# Substitutions in a nanobody against a MarR family regulator

Target, a MarR family winged helix-turn-helix transcriptional regulator from Bacillales: MNPFDKYISTLLNQANTKIHTAVKNKIAPYQLAPEQSLILFVLRLEDGLTQKEIGELLGKDKANIARMAANLEEKGFIRREQDPESRRNLKLYLTPTGSKVYEEAYSVFEEYDALISNRLTPEELKQLKILLLKLMDF

Starting binder, a 116-residue nanobody (VHH): EVQLVESGGGLVQAGGSLRLFCAASGFRLRLYWVAWLRQAPGKRREWVALIETKGNTLYADSVKDRFTISRDNAKNTVSLQMNSLKPEDTAIYFCARLNYGGSPLWGQGTQVTVSS

Modelled complex:
Amino acid sequence: MNPFDKYISTLLNQANTKIHTAVKNKIAPYQLAPEQSLILFVLRLEDGLTQKEIGELLGKDKANIARMAANLEEKGFIRREQDPESRRNLKLYLTPTGSKVYEEAYSVFEEYDALISNRLTPEELKQLKILLLKLMDF
Amino acid sequence: EVQLVESGGGLVQAGGSLRLFCAASGFRLRLYWVAWLRQAPGKRREWVALIETKGNTLYADSVKDRFTISRDNAKNTVSLQMNSLKPEDTAIYFCARLNYGGSPLWGQGTQVTVSS
């Protein structure tokens, strides 16, 4: 058997790449990359999170979050305020324009999640979540 | 400053119950998926239960219908109610904060020992 046919990591990467590329292409007209849209989603869940809190949630370092936040602020999608408890950390808020862009990006993610879900039974989806969680437990 | 602390472990007779707690400090636990895992001596760590941000739950088959994971966002905690405990449930129990793209944050664990 070919060693590359044996590796599950290759299949996981191929599946992730297909989904990520499809989402990226569909949301590009809204002036968003997929990772930037996750900042908007998190702020829709809870507004006023610090860059540190968002970085921890998304698994990104503070510099990466600050760069993406600056880009989103330049586009008018978020605003940033000084955190009263830390002068080096900023709180982020959605603007009205950012909320509109979030709704459009959200519908794209929902569309692609539905494509995955429709290929699997409810039980298969449950088992897939469990298996993926086991793999993330290194 | 950012940490998870488990509590509520101990010694219990088979058939008994325990409630474990996972308390978060330095961050808002409600924004994260939270899992309970366990590790028995000489075994790999295994997944036990998960609660998602919107309250949906998943359970390993071995604990389904005996364990209940729940969330108290006001107290910044997640708990695991363990009923009908068996000797094979003996393990160190860990809670973990799962994020969207990085290594989980782990607690130090709490020992659960189920005697026959």
């Amino acid at each position: 058997m070919n060693p590359f046919d044996k590796y599950i990591s290759t299949l996981l990467n191929q599946a992730n790449t297909k989904i990520h590329t499809a989402v990226k292409n569909k949301i590009a007209p809204y002036q968003l990359a997929p990772e930037q849209s996750l900042i908007l989603f998190v702020l829709r869940l809870e507004d006023g999170l610090t860059q540190k809190e968002i970085g921890e949630l998304l698994g990104k370092d503070k510099a990466n979050i600050a760069r993406m936040a600056a880009n989103l602020e330049e586009k008018g999608f978020i605003r940033r305020e000084q955190d009263p408890e830390s002068r080096r950390n900023l709180k982020l808020y959605l603007t009205p324009t950012g909320s509109k862009v979030y709704e459009e990006a959200y519908s794209v993610f929902e569309e692609y999640d539905a494509l995955i879900s429709n290929r699997l039974t409810p039980e298969e989806l449950k088992q897939l979540k469990i298996l993926l969680l086991k793999l993330m437990d290194f | 400053e950012v940490q998870l602390v488990e509590s509520g472990g101990g010694l219990v007779q088979a058939g008994g119950s325990l409630r474990l707690f996972c308390a978060a400090s330095g961050f808002r636990l409600r924004l994260y998926w939270v899992a309970w895992l366990r590790q028995a001596p000489g075994k790999r760590r295994e997944w036990v239960a998960l609660i998602e941000t919107k309250g949906n739950t998943l359970y390993a088959d071995s604990v389904k219908d005996r364990f209940t994971i729940s969330r108290d966002n006001a107290k910044n905690t997640v708990s695991l109610q363990m009923n009908s405990l068996k000797p094979e449930d003996t393990a160190i129990y860990f809670c973990a904060r799962l994020n969207y793209g990085g290594s989980p944050l782990w607690g130090q664990g709490t020992q659960v020992t189920v005697s026959s």

The site had two patches. Binder CDR1 and CDR3 met target Leu49, Leu57 and Leu58, bordered by the acidic Glu46, Glu53 and Glu56. CDR2 and the framework lay along the target's C-terminal stretch, from Lys126 to Asp137. Residues were numbered sequentially along each chain, not by antibody convention.

All structures and changes in binding were computed, not measured. Each design was made from the best one so far, called the parent.

## 1. Lys54Phe

Binder Lys54, in CDR2, had no lasting contact with the target. The Lys54Phe variant was predicted to keep its affinity and was not carried forward. The new ring rested on target Leu45, but binder Leu58 came away from target Lys126, so the two changes may have offset each other.

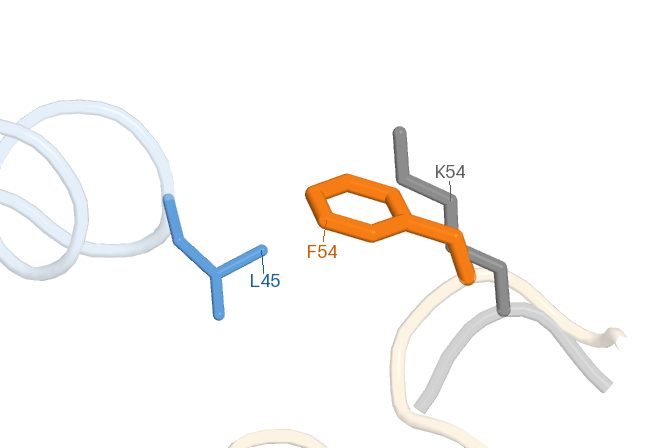
Lys54Phe with target Leu45, showing the old side chain in gray, the new one in orange and the target in blue. Here and below, any dashes link polar atoms that lie close in one sampled model; a bond that most other predictions lack is treated as absent in the text.

## 2. Glu52Met and Leu58Thr

In CDR2, binder Glu52 formed a salt bridge with target Lys129, and binder Leu58 lay against target Lys126 and Lys129. Modeled together, the substitutions appeared to impair binding severely, and the parent stayed. No reliable bound arrangement emerged. Removing both a countercharge and nonpolar cover from the lysines may have been responsible, though neither substitution was tested alone.

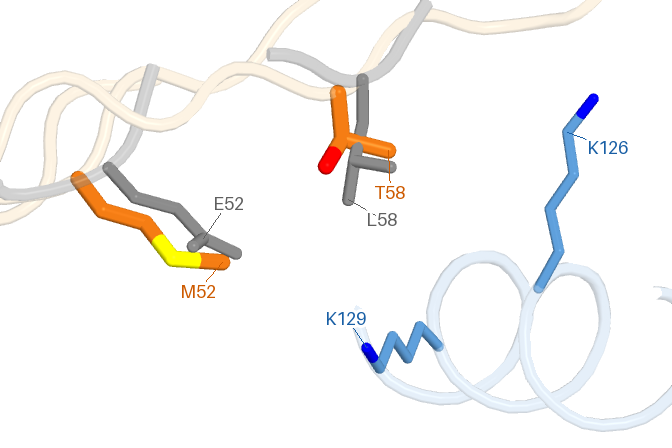
Glu52Met and Leu58Thr with target Lys126 and Lys129.

## 3. Tyr32Lys and Tyr100Met

Binder Tyr32 (CDR1) and Tyr100 (CDR3) both touched target Leu57 and hydrogen-bonded to its backbone; Tyr100 also reached target Leu58. The pair was predicted to make the nanobody a far looser binder and was dropped. The variant could not be placed on the target with confidence. Losing both rings while bringing a charge near the leucines plausibly disrupted this hydrophobic patch.

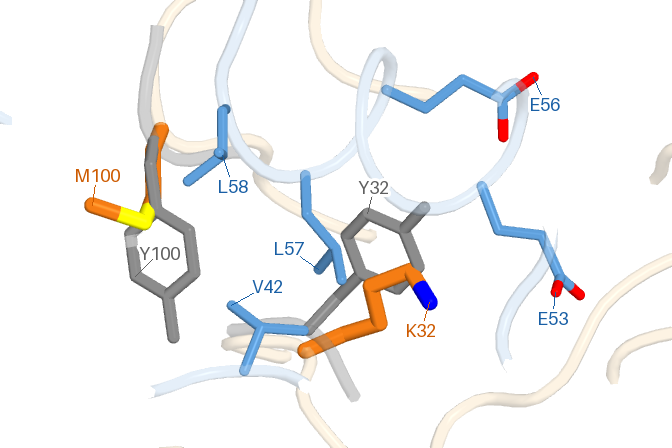
Tyr32Lys and Tyr100Met with target Val42, Glu53, Glu56, Leu57 and Leu58.

## 4. Trp33Pro

Binder Trp33, at the end of CDR1, leaned on target Leu133. Introducing proline compromised the computed affinity, and the parent was kept. Pro33 made no stable contact, and binder Asn99 lost its hydrogen bond to the backbone of target Glu56. That effect on another loop suggested a structural disturbance beyond the missing ring contact.

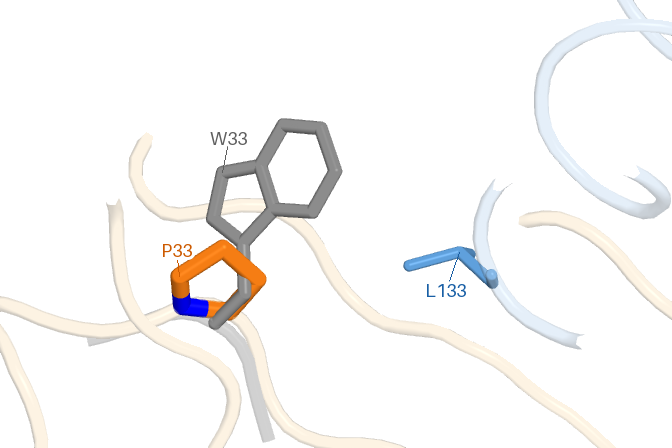
Trp33Pro with target Leu133.

## 5. Arg30Gly

Binder Arg30, in CDR1, made a salt bridge with target Glu46. The Arg30Gly variant was expected to bind more weakly than the parent and was set aside. Glycine offered no replacement contact, while binder Trp33 and Leu58 slipped off target Leu133 and Lys126, respectively. The lost charge pair, perhaps with a more flexible loop, was the likely cost.

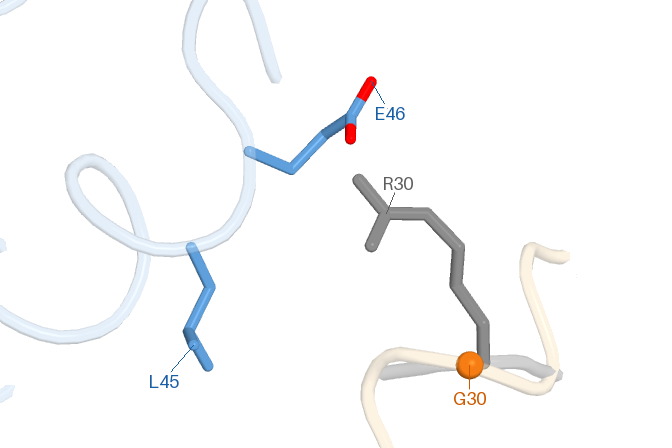
Arg30Gly with target Leu45 and Glu46.

## 6. Tyr32Ile

Binder Tyr32 sat against target Leu57 and hydrogen-bonded to its backbone. The Tyr32Ile variant roughly kept its predicted affinity, leaving the parent in place. Isoleucine only grazed Leu57. Elsewhere, binder Trp47 gained contact with target Lys134, and binder Trp106 left target Asp137. The tyrosine's interactions seemed either dispensable here or compensated by that shift.

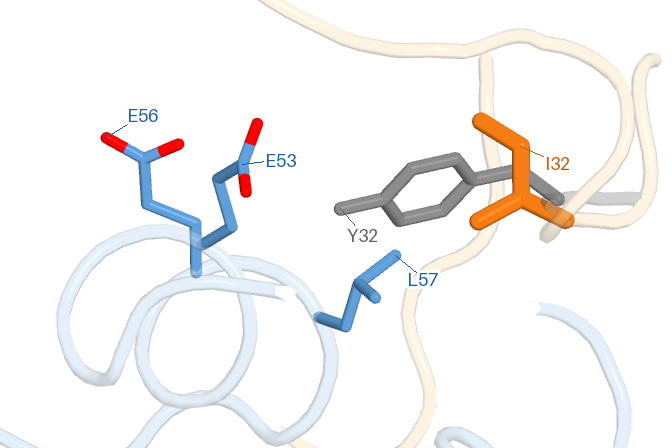
Tyr32Ile with target Glu53, Glu56 and Leu57.

## 7. Leu31Phe and Glu52Asp

Binder Leu31, in CDR1, touched target Leu49 and Leu57, while binder Glu52 paired with target Lys129. In the model, the substitutions appeared to impair binding, and neither was kept. Phe31 added target Leu45 and Glu46 to its contacts, but the shorter Asp52 lost the salt bridge, and binder Trp33 left target Leu133. Either the ring's bulk or the acid's reduced reach could have contributed.

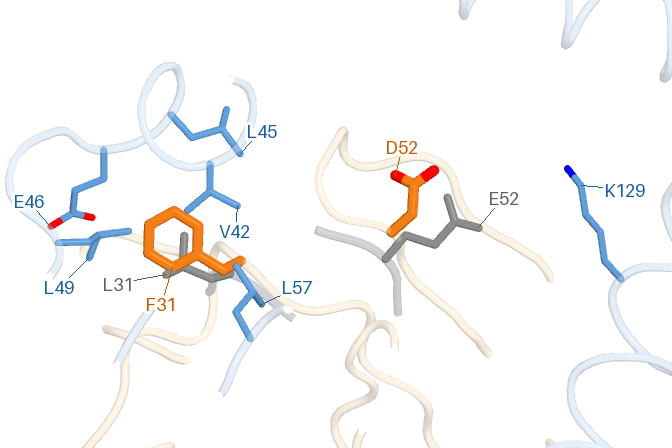
Leu31Phe and Glu52Asp with target Leu45, Glu46, Leu49, Leu57 and Lys129.

## 8. Tyr100Phe

Binder Tyr100 covered target Leu57 and Leu58 and shared a backbone-to-backbone hydrogen bond with Leu57. Tyr100Phe was predicted to make the binder neither tighter nor looser, so the parent stood. Phe100 kept the hydrogen bond without the close packing, suggesting that the main chain mattered more than the hydroxyl.

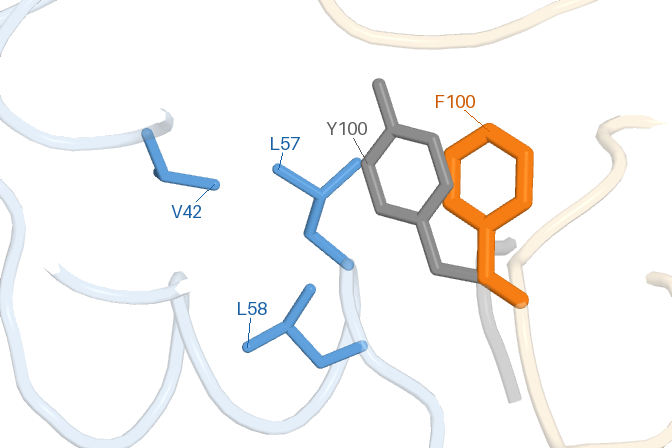
Tyr100Phe with target Val42, Leu57 and Leu58.

## 9. Tyr100Leu

Here the binder's Tyr100 ring, which lay on target Leu57 and Leu58, gave way to an aliphatic side chain. The computed affinity was conserved, and the parent was unchanged. Leu100 retained the backbone bond to target Leu57 and the contact with target Leu58, so aromaticity seemed unnecessary.

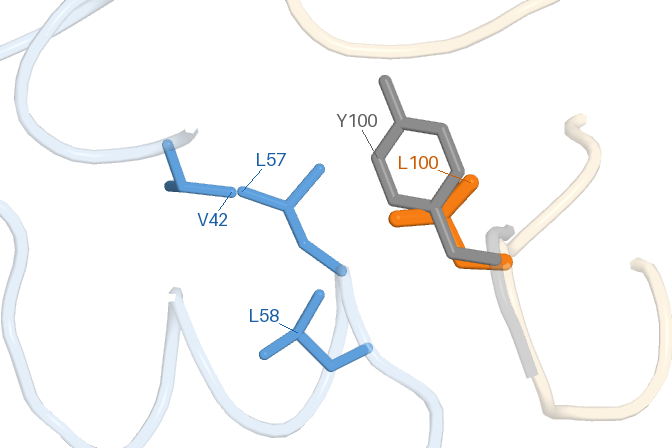
Tyr100Leu with target Val42, Leu57 and Leu58.

## 10. Leu31Ile and Pro104Leu

Binder Leu31 rested on target Leu49 and Leu57, while binder Pro104, in CDR3, just brushed target Met136. The double variant was expected to bind more tightly and became the parent.

Ile31 kept both leucine contacts and added target Leu45 and Glu46, while Leu104 settled against target Asp137. Binder Tyr100 reached target Leu38. Binder Trp47 traded target Ile130 for Lys134 and hydrogen-bonded to the backbone of target Leu133, which binder Trp33 no longer touched. Closer fit across both patches probably helped, but the credit could not be divided between the substitutions.

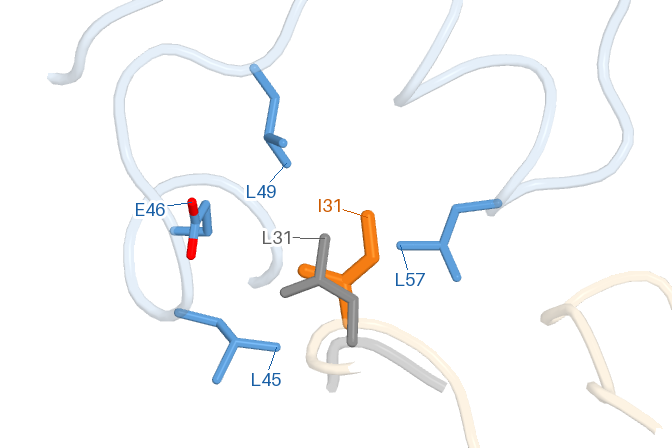
Leu31Ile with target Leu45, Glu46, Leu49 and Leu57.

## 11. Gly101Ala

Binder Gly101, in CDR3, made only glancing contact with target Leu57 and Leu58. The Gly101Ala variant gained predicted affinity and became the new parent. Alanine skimmed the same residues and target Gly59. Meanwhile, binder Glu52 lost its salt bridge to target Lys129, and binder Asp61 approached the like-charged target Glu123. These contacts did not explain the gain; alanine may have steadied the loop by restricting its backbone.

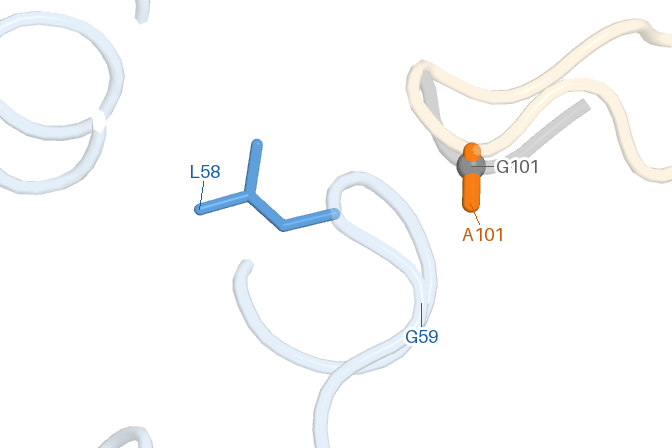
Gly101Ala with target Leu58 and Gly59.

## 12. Tyr32Met and Arg97His

Binder Tyr32 still held target Leu57, whereas binder Arg97 (CDR3), originally salt-bridged to target Glu56, now scarcely reached it. When modeled, the pair appeared to impair binding greatly and was discarded. Met32 had no persistent contact, and His97 remained marginal at Glu56. Binder Trp106 left target Asp137, although binder Glu52 regained its salt bridge. Since isoleucine had been tolerated at position 32 in an earlier parent, losing the tyrosine's contacts was probably not the whole explanation.

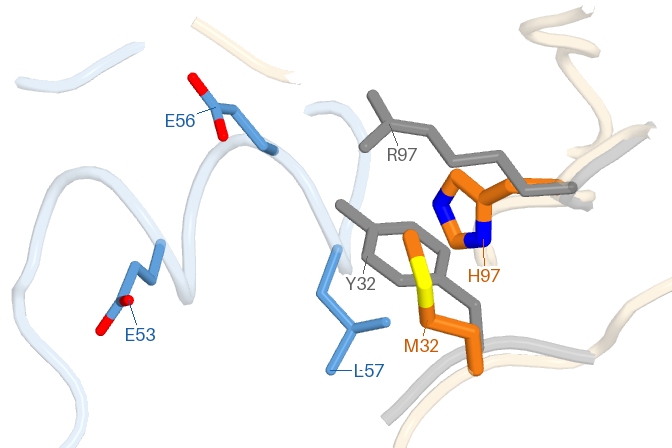
Tyr32Met and Arg97His with target Glu53, Glu56 and Leu57.

## 13. Tyr100Phe

In this parent, binder Tyr100 touched target Leu38 and Leu58 and kept its backbone bond to target Leu57. Tyr100Phe was predicted to leave binding about as tight and was not adopted. Phe100 preserved all of these interactions and also lay against Leu57, again implying that the hydroxyl contributed little.

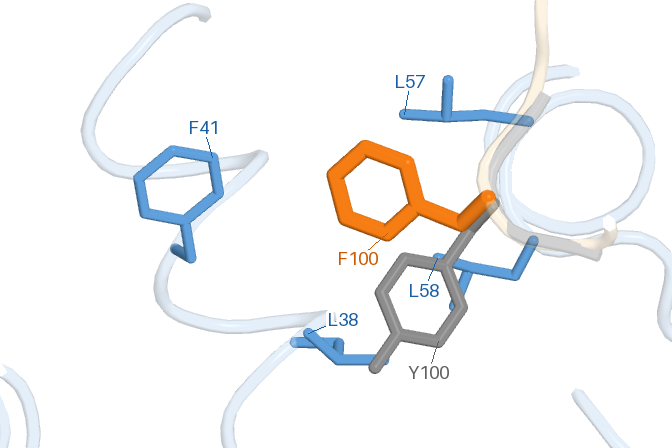
Tyr100Phe with target Leu38, Phe41, Leu57 and Leu58.

## 14. Trp33Pro

By this stage, binder Trp33 had no stable contact with the target. Introduced into this parent, Trp33Pro gave a severely compromised predicted affinity and was rejected. Proline made no contact either. Binder Tyr100 gained packing against target Leu57, and binder Asp61 moved away from target Glu123, neither of which explained the loss. More likely, tryptophan supported the binder's own loops, or proline, with its constrained backbone and missing amide hydrogen, distorted them.

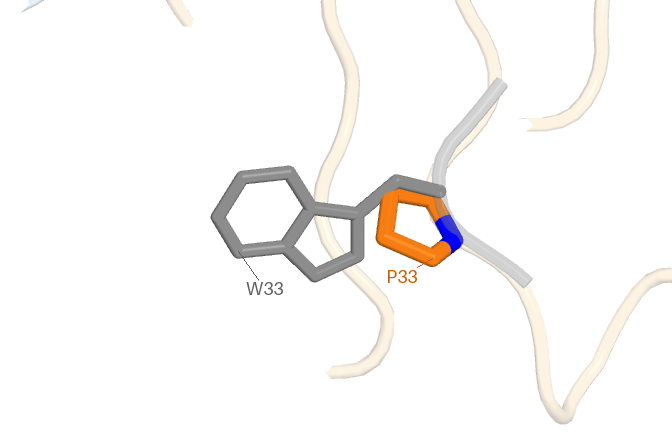
Trp33Pro, with no target residue near enough to be drawn.

## 15. Ile31Tyr and Tyr59Asp

Binder Ile31 nestled among target Leu45, Glu46, Leu49 and Leu57, while binder Tyr59, in CDR2, lightly touched target Lys126 and Ile130. The variant was expected to bind far more weakly, and the parent was retained.

Tyr31 hydrogen-bonded to Glu46 and still touched Leu57, but lost Leu45 and Leu49; Asp59 made no lasting contact. Binder Arg28 and Thr53 also came off target Leu49 and Leu45, respectively, although the binder's Glu52 salt bridge returned. The larger, more polar ring may have pried this patch apart, but an effect of Tyr59Asp could not be excluded.

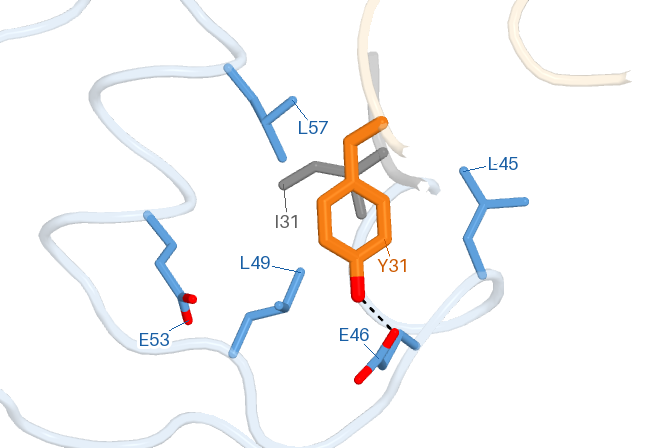
Ile31Tyr with target Leu45, Glu46, Leu49, Glu53 and Leu57.

## The final design and what the predictions favored

Design 11, carrying Leu31Ile, Gly101Ala and Pro104Leu, was the best overall. Its interface was modeled with confidence, and it was predicted to bind far better than the starting nanobody.

Final sequence: EVQLVESGGGLVQAGGSLRLFCAASGFRLRIYWVAWLRQAPGKRREWVALIETKGNTLYADSVKDRFTISRDNAKNTVSLQMNSLKPEDTAIYFCARLNYAGSLLWGQGTQVTVSS

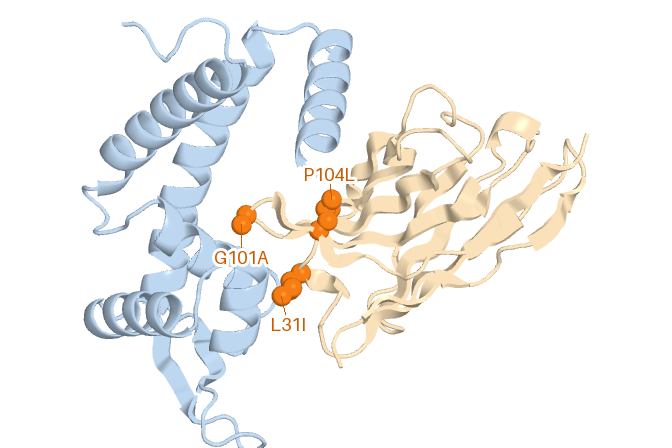
The final complex, with the target in pale blue, the binder in pale orange and the side chains from Leu31Ile, Gly101Ala and Pro104Leu as orange spheres.

At the target's leucine patch, the predictions favored nonpolar binder side chains flanked by positive charge: Ile31 among the leucines, with Arg28 and Arg30 facing the glutamates. Binder Tyr32, Asn99 and Tyr100 hydrogen-bonded to the target backbone at Glu56 and Leu57. Position 100 accepted tyrosine, phenylalanine or leucine, position 32 tolerated isoleucine, and position 101 preferred alanine to glycine.

Along the target's C-terminal stretch, the favored design used hydrophobic binder Trp47, Leu50, Leu98, Leu104 and Trp106, with Arg45 and Asp61 pairing with target Asp137 and Lys126, respectively. The binder's Glu52 salt bridge appeared dispensable.

The predictions argued against glycine at binder position 30 and proline at 33, even when Trp33 did not touch the target. Aromatic rings at 31, lysine or methionine at 32, methionine at 100, and the substitutions tried at 52, 58, 59 and 97 also fared poorly, but only in pairs, so the case against each remained tentative.